The target was a beta-hydroxyacyl-ACP dehydratase from Pseudoalteromonas, a member of an enzyme family that acts in bacterial fatty acid synthesis.

Target sequence: MNKKNKADLSELLDIQDPFLMIDAYELIEAGQSAIGVKHLDAQDWFFQCHLPKSGVMPGTMQIEGMLQTLVLLIYDSFPHGENRALVNEIKVKLLSTITVKSSTEIKYEARIISMRRGICKGEVKGFREGELICSGEFTYVSPHLMATPKLT

The site comprised a target strand running from Leu86 to Leu94, the loop that follows it, and an adjacent surface of helices and loops that includes Phe19, Trp45, His50, Thr60, Met61 and Glu64. The starting design was a 92-residue minibinder.

Starting sequence: QPLLKIHIEYDLDELRPDDDDDDDDDDEVDVEITFDDDGTVHVHARHGDDRLEAEFQADRDPDDPRDYFRALLRVWFYIDEFLELALEKRRR

The two are predicted to dock like this:
């Protein structure tokens, strides 16, 4: 199934509300790209408890949405390999403030840049009404290959 | 050795109501978060000469990547508090 709803996402990610930061997912092409969507509502918990005078979505929740989208793309792209690679490095740019008064969704476009020898590099771009609002580069490594600079 | 390193760059230029200055070196906030294998999370943020440093123990298995998602929620208050201070300085 190329499209997944919230119940599917909760099972695949082993994450439950309120920590699901995407509400829908669609695989575009395995090994290449996928889309995640987060619908924003004024009643979302993070608008209620995070700087409530500002009404701003935390940047860390945008990072989480990008990660959840990319992880699902990785799982869909490599179903026969080890899918429990560790996220080793995240580099993100947050370009626009997201508030309750704007559009009601963020669209995360994830793609795989490279995959070799247990290292996967991915990129996710977040959009609101076609405007780029965030971008990130993510490096996944296998636990058995992670940080082996000191061999004895 | 850190298991995960996160670098975030916030571009405060998108938040300015008045575009009087284009060369904005002081309009960025840089955040670095590291997760150590003993469960310690370090947060370091910078805006011009202003710095934030904090650390806490994440309640997670350092070898389980699924727990990284939960740890991001816990750092958000540090980051966003620092961002509000940076935005308040720009309004002066």
């Amino acid at each position: 199934m190329n499209k997944k709803n919230k119940a599917d996402l909760s099972e695949l990610l082993d994450i439950q509300d309120p920590f699901l930061m995407i509400d829908a997912y669609e695989l575009i092409e395995a090994g290449q790209s996928a889309i995640g969507v987060k619908h924003l509502d004024a009643q979302d918990w993070f608008f209620q408890c995070h700087l409530p005078k500002s009404g701003v979505m935390p940047g860390t929740m945008q990072i989480e949405g990008m990660l959840q989208t990319l992880v699902l793309l990785i799982y869909d792209s490599f179903p026969h390999g080890e899918n429990r690679a560790l996220v080793n490095e995240i580099k993100v740019k947050l370009l626009s403030t997201i508030t309750v008064k704007s559009s009601t969704e963020i669209k995360y476009e994830a793609r795989i840049i490279s995959m070799r020898r247990g290292i996967c590099k991915g990129e996710v771009k977040g959009f609101r009404e076609g405007e780029l609002i965030c971008s990130g580069e993510f490096t996944y490594v296998s636990p058995h290959l992670m940080a082996t600079p000191k061999l004895t | 050795q850190p298991l995960l390193k996160i670098h975030i760059e916030y571009d405060l230029d998108e938040l300015r109501p008045d575009d009087d200055d284009d060369d904005d070196d002081d309009d960025e906030v840089d955040v670095e978060i590291t997760f150590d294998d003993d469960g310690t999370v370090h947060v370091h943020a910078r805006h011009g000469d202003d710095r934030l440093e904090a650390e806490f123990q994440a309640d997670r298995d350092p070898d389980d990547p699924r727990d990284y998602f939960r740890a991001l929620l816990r750092v958000w208050f540090y980051i966003d508090e620092f961002l509000e201070l940076a935005l308040e300085k720009r309004r002066r």

All structures and binding effects described here were computational predictions, and none was measured experimentally. In the starting model, the binder's first strand paired with the target strand through backbone hydrogen bonds, while its first helix lay against the adjacent surface. Each design was made from, and compared with, the best design up to that point, called the reference.

## Design 1: I6W

Modelling of I6W indicated impaired binding to the target. Ile6, in the binder's first strand, had packed against target Ile90, whereas the tryptophan variant could not be placed on the target with confidence. The indole may have been too bulky for a position between paired strands, although no reliable structure was available to confirm this. Ile6 was kept.

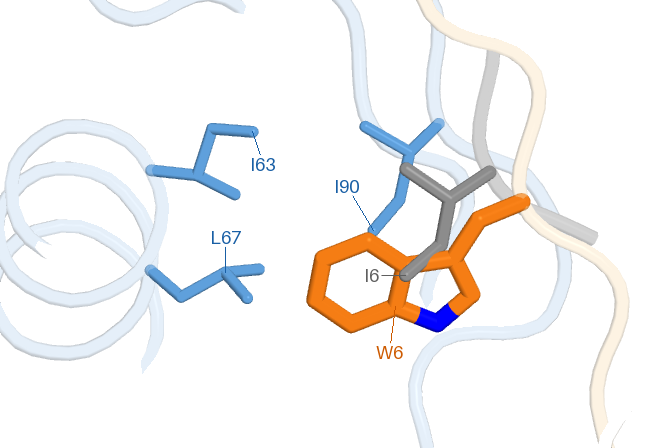
The I6W site with target Ile63, Leu67 and Ile90, showing the old side chain in gray, the new one in orange and target residues in blue. Here and below, any dashes link polar atoms that lie close in one sampled model; a bond that most other predictions lack is treated as absent in the text.

## Design 2: L15Y and R66E

With L15Y and R66E, predicted binding improved. In a binder loop, Leu15 had contacted target Thr97, and the larger Tyr15 reached Ser96 as well. In the helix, Glu66 gave up the salt bridge that Arg66 had formed with target Asp14 and found no stable partner. Binder Trp76 also lost contact with Thr60. The broader loop packing may have outweighed these losses, but neither substitution was tested alone. This design became the reference.

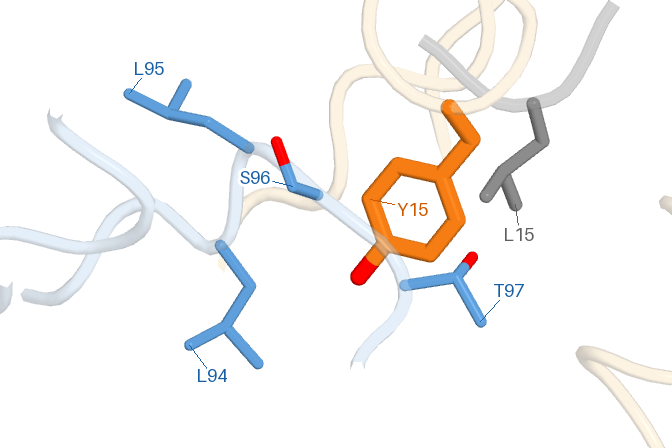
The L15Y site with target Leu94, Leu95, Ser96 and Thr97.

## Design 3: L3W and L72I

When L3W and L72I were present, the binder's hold on the target was predicted to stay about the same. Strand residue Leu3 had only grazed target Asn88, and Trp3 merely brushed Val87 and Asn88. In the helix, Ile72 exchanged a marginal contact with Glu64 for one with Met61. Neither position appeared to bear much load in these models, and the reference was unchanged.

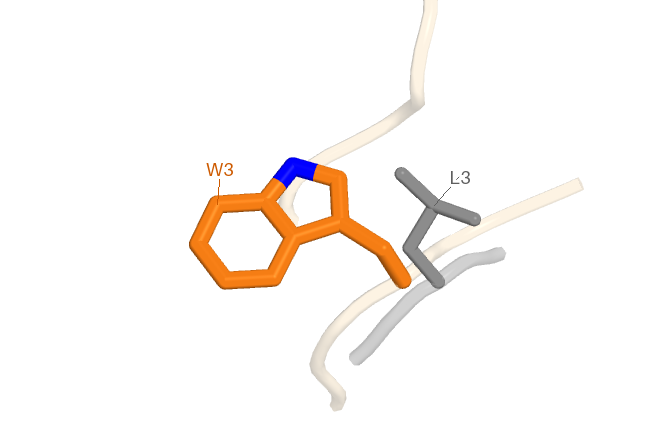
The L3W site, with no target residue near enough to be drawn.

## Design 4: L4H, E14H and I79A

Against the target, the variant carrying L4H, E14H and I79A performed worse than the reference in the predictions. Strand residue Leu4 had packed against target Val87, Asn88 and Ile90, loop residue Glu14 against Leu95, and helix residue Ile79 only lightly against Thr60. The variant yielded no reliable bound arrangement, so its contacts could not be assessed. Placing polar histidine on a largely hydrophobic patch at position 4 was one plausible cause. None of the substitutions was retained.

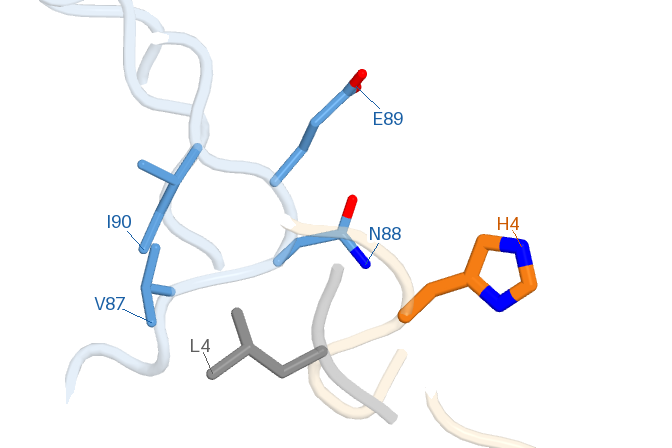
The L4H site with target Val87, Asn88, Glu89 and Ile90.

## Design 5: D11Y, W76K and E81I

Upon introduction of D11Y, W76K and E81I, the complex was predicted to form less readily. Helix residue Trp76 had covered target Trp45, Phe46, Cys49, His50 and Pro58, while Lys76 only skimmed His50 and Thr60. A charged amine probably suited this largely uncharged surface poorly. Position 81 had no stable target contact in either form.

In the strand, Asp11 had scarcely met Leu94, whereas Tyr11 packed against Lys93 and Leu95 and made a backbone hydrogen bond with Leu94. Binder His7 also gained contact with Lys91, but Glu14 and Tyr15 lost their packing on the target loop. The cost could not be assigned to any single substitution, and the design was set aside.

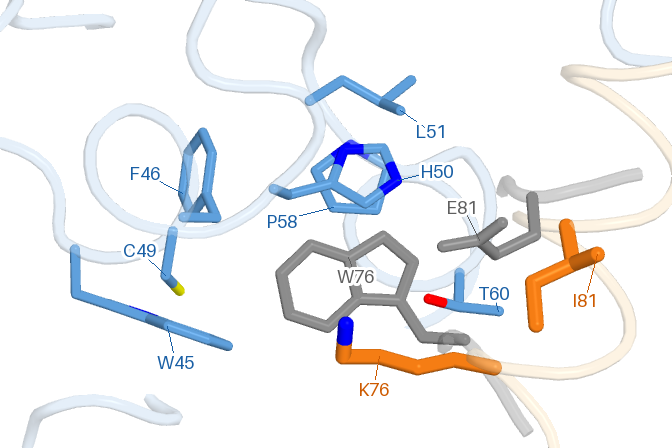
The W76K and E81I sites with target Trp45, Phe46, Cys49, His50, Leu51, Pro58 and Thr60.

## Design 6: H7E and D63Q

Benchmarked against the reference, the variant with H7E and D63Q ranked higher for predicted binding. Glu7 preserved the strand's backbone hydrogen bonds with target Ile90 and Val92 and packed against Lys91. An acidic side chain could complement that lysine, though no salt bridge was seen. In a binder loop, Asp63 had lacked a stable contact, and the longer, neutral Gln63 reached target Leu86. Either change may have contributed, and both were carried forward.

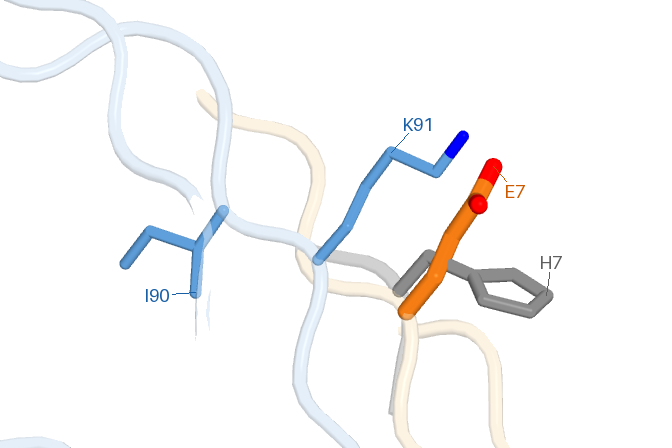
The H7E site with target Ile90 and Lys91.

## Design 7: W76Q

The model for W76Q indicated improved binding to the target. Gln76 gave up the tryptophan's contacts with target Trp45 and Phe46 but kept those with His50 and Pro58. It also packed against Thr60 and hydrogen-bonded to both the backbone and the side chain of that residue. Nearby, binder Leu72 gained packing on Met61.

Because this substitution was made alone, the gain could be attributed to it. The neutral amide appeared to satisfy polar groups that neither tryptophan nor the lysine of design 5 had engaged in this way. This design became the reference.

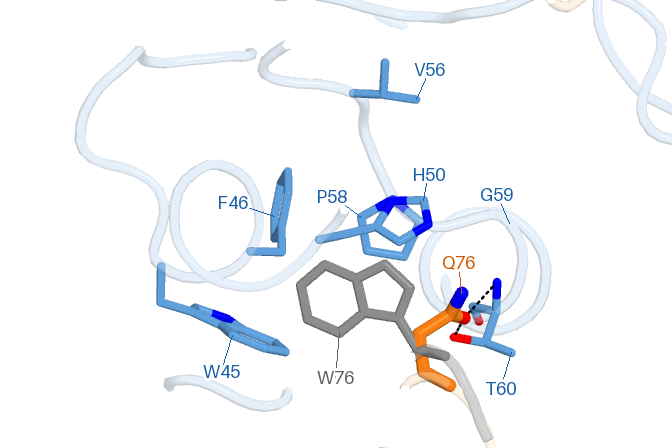
The W76Q site with target Trp45, Phe46, His50, Val56, Pro58, Gly59 and Thr60.

## Design 8: E9D and E84P

With E9D and E84P, computed binding held roughly steady. Like Glu9, Asp9 formed backbone hydrogen bonds with target Val92 and Leu94 and packed against Lys93. Pro84, in the helix, lost only a faint contact with Leu51.

Contacts in the binder loop shifted. Leu12 met target Ser96, and Asp13 made a backbone hydrogen bond with Leu95 while approaching the like-charged Glu131. Meanwhile, Glu14 left Leu95 and Tyr15 left Thr97. These gains and losses may have cancelled, and the reference was kept.

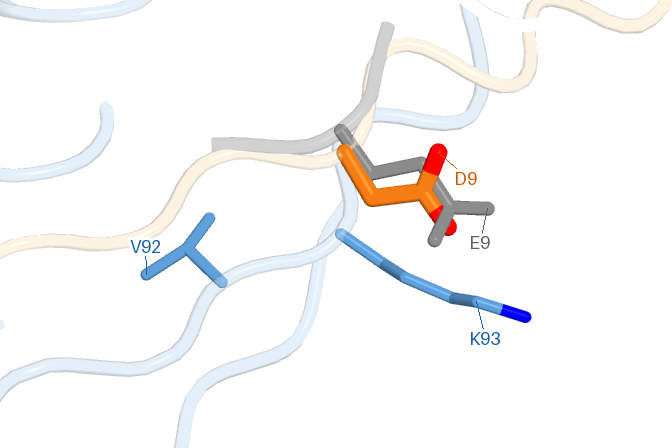
The E9D site with target Val92 and Lys93.

## Design 9: L4E and K5Y

When L4E and K5Y were present, the binder's hold was predicted to loosen. Glu4 made only slight contact with target Val87, Asn88 and Ile90, where leucine had packed, while Tyr5 kept the backbone hydrogen bonds of Lys5 with Asn88 and Ile90. Elsewhere, binder Glu7 moved away from the like-charged Glu89 and Glu14 gained hydrogen bonds to Thr97, but the loop lost packing on Leu95 and Thr97. A carboxylate on the hydrophobic patch was the likelier liability, though it was not isolated. Neither substitution was retained.

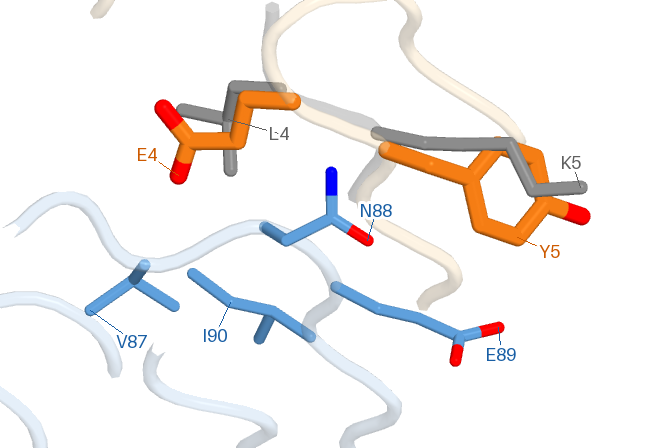
The L4E and K5Y sites with target Val87, Asn88, Glu89 and Ile90.

## Design 10: L3V

Against the target, the L3V variant was predicted to perform on par with the reference. Valine, like leucine, only brushed target Val87 and Asn88. Binder Glu14 lost contact with Leu95, and Leu72 with Thr60, at no evident cost. Together with design 3, this suggested that position 3 was too peripheral for side-chain size to matter. Leu3 was kept.

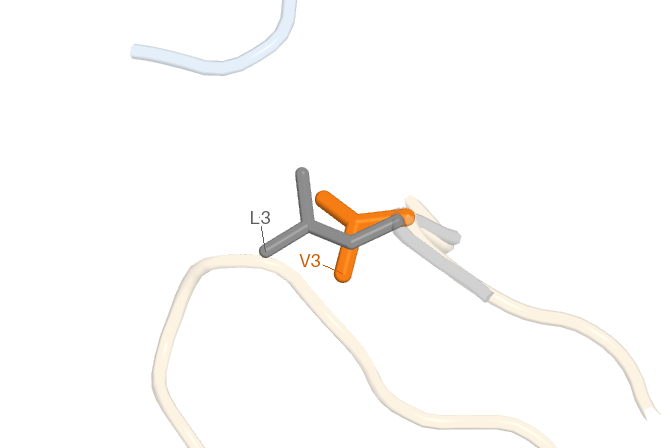
The L3V site, with no target residue close enough to be shown.

## Design 11: E9D and Y10F

Upon introduction of E9D and Y10F, the complex was expected to form less readily. Asp9 again preserved the contacts with target Val92, Lys93 and Leu94, and Phe10 packed against Leu94 as Tyr10 had, so the contacts did not explain the decline. Since E9D had been tolerated in design 8, loss of the tyrosine hydroxyl was the more likely cause, but Y10F was not tested alone. The reference was unchanged.

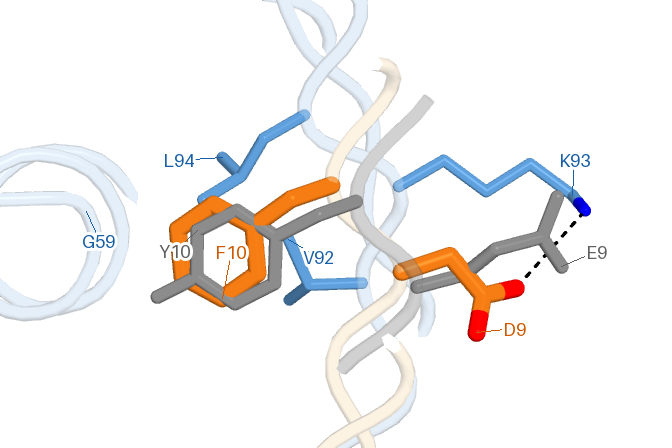
The E9D and Y10F sites with target Gly59, Val92, Lys93 and Leu94.

## Design 12: L4H and P65Y

Compared with the reference, the variant with L4H and P65Y ranked lower for predicted binding. His4 lost the leucine's contact with target Ile90 and only grazed Val87 and Asn88. In the helix, Pro65 had lain at the margin of target Asp14 and Ile15, and Tyr65 packed against Ile15. The design was not retained. Every design with a polar replacement for Leu4 had fared worse, which pointed to a need for hydrophobic packing there, although each carried other substitutions.

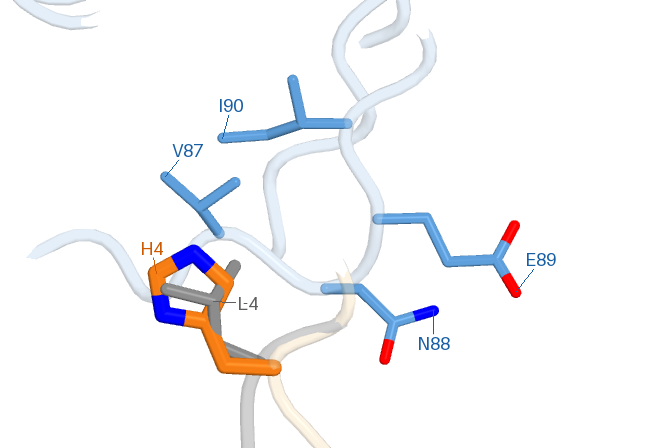
The L4H site beside target Val87, Asn88, Glu89 and Ile90.

## Design 13: K5R, E14Q and L85R

Modelling of K5R, E14Q and L85R indicated improved binding to the target. Glu14 had packed only against target Leu95. Gln14 extended this packing to Ser96 and Thr97 and hydrogen-bonded to the backbone of Leu94, Ser96 and Thr97. Unlike a carboxylate, an amide can donate as well as accept hydrogen bonds, which may have suited this exposed backbone.

Arg5 preserved the strand pairing with Asn88 and Ile90, and helix position 85 remained without a stable contact. Binder Gln63 and Pro65 also packed against Leu86 and Ile15, respectively. E14Q showed the clearest structural change but was not isolated, and all three substitutions entered the reference.

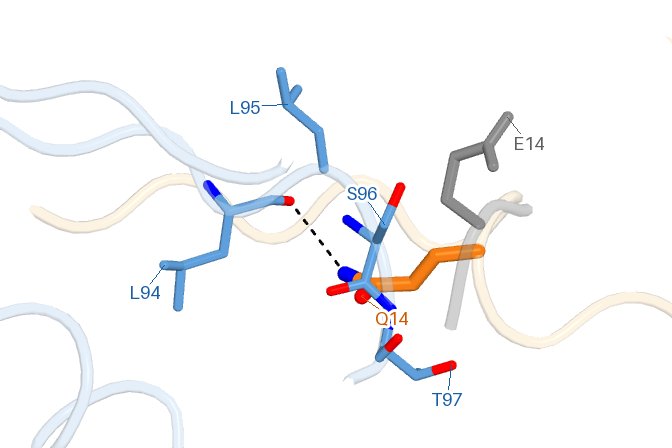
The E14Q site with target Leu94, Leu95, Ser96 and Thr97.

## Design 14: E9Q and P65A

With E9Q and P65A, predicted binding was essentially unchanged. Gln9 kept the backbone hydrogen bonds with target Val92 and Leu94 and the packing on Lys93, while Ala65 contacted Ile15 as proline had. Position 9 thus appeared to act mainly through its backbone, with little need for a negative charge. The reference was kept.

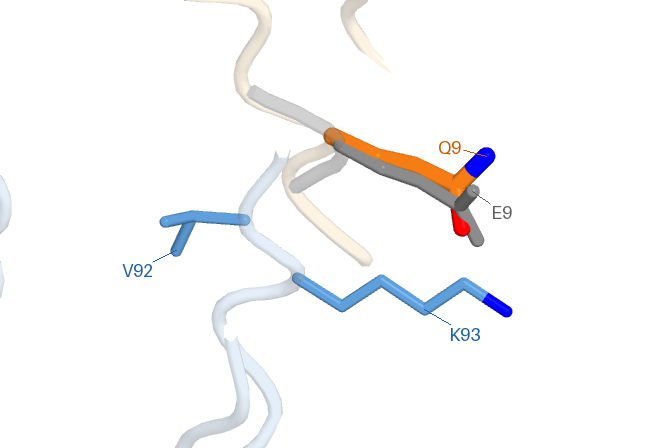
The E9Q site with target Val92 and Lys93.

## Design 15: Y68W and F69S

When Y68W and F69S were present, the binder's predicted hold remained about the same. In the helix, Tyr68 had packed against target Glu64, and Trp68 added a hydrogen bond to it. Phe69 had contacted Phe19, Trp45 and Met61, of which the small Ser69 reached only Phe19. The new hydrogen bond may have offset the lost packing. Neither substitution was carried forward.

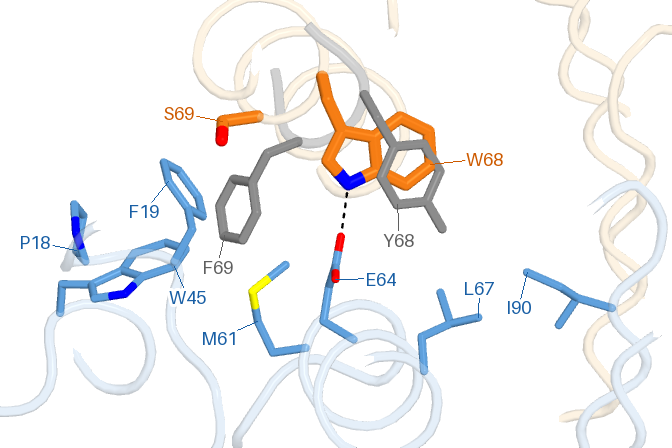
The Y68W and F69S sites with target Pro18, Phe19, Trp45, Met61, Glu64, Leu67 and Ile90.

## Design 16: Y68R and F69Q

Against the target, the variant with Y68R and F69Q was predicted to outperform the reference. Where Tyr68 had simply packed against target Glu64, Arg68 formed a salt bridge with it and packed against Leu67. Gln69 lost the phenylalanine's contact with Trp45 but, unlike serine, still reached Met61 as well as Phe19. It also packed against Glu64 and hydrogen-bonded to that residue and to the Phe19 backbone.

Binder Gln76 gained a hydrogen bond to the Gly59 backbone and Phe77 met His50, while Gln14 and Gln76 lost packing on Thr97 and Thr60, respectively. Long polar side chains probably helped by satisfying Glu64 while preserving nearby packing, though their separate effects were unknown. Both were retained.

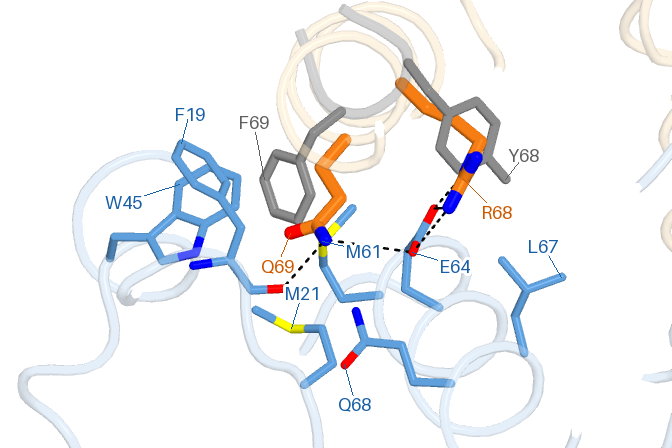
The Y68R and F69Q sites with target Phe19, Met21, Trp45, Met61, Glu64, Leu67 and Gln68.

## Final design and target requirements

Design 16 was the best overall. It ranked far above the starting design for predicted binding, and its interface was modelled with confidence. It carried K5R, H7E, E14Q, L15Y, D63Q, R66E, Y68R, F69Q, W76Q and L85R.

Final sequence: QPLLRIEIEYDLDQYRPDDDDDDDDDDEVDVEITFDDDGTVHVHARHGDDRLEAEFQADRDPQDPEDRQRALLRVQFYIDEFLERALEKRRR

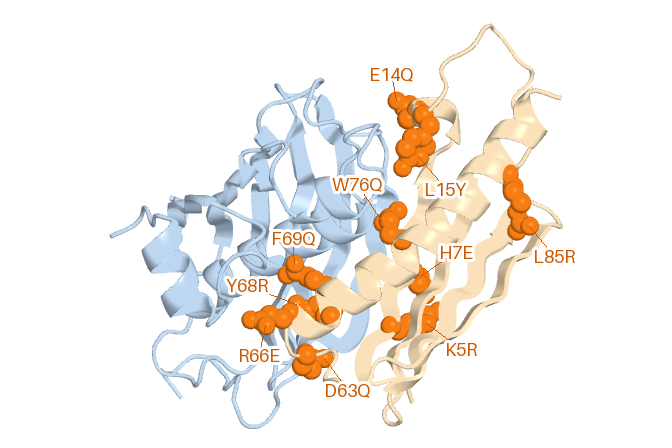
The final complex, with the target in pale blue, the binder in pale orange and side chains that differ from the start as orange spheres.

The predictions favored a binder strand paired with target Asn88 to Leu94 through the backbone of positions 5, 7, 9 and 11. Between these, Leu4, Ile6, Ile8 and Tyr10 supplied hydrophobic packing against target Val87, Ile90, Ile63 and Leu94. Positions 3 and 9 tolerated variation. Glutamine at loop positions 14 and 63 accompanied gains, although the final model retained only the Leu95 packing of Gln14.

Along the helix, the predictions favored long side chains able to combine packing with polar bonds: arginine at 68 and glutamine at 69 for target Glu64, and glutamine at 76 for Thr60 and the neighboring backbone. Binder Leu73, Phe77 and Asp80 completed the surface around target His50. The predictions argued against tryptophan at position 6 and, less conclusively because other substitutions were present, against polar or charged residues at 4, phenylalanine at 10 and lysine at 76.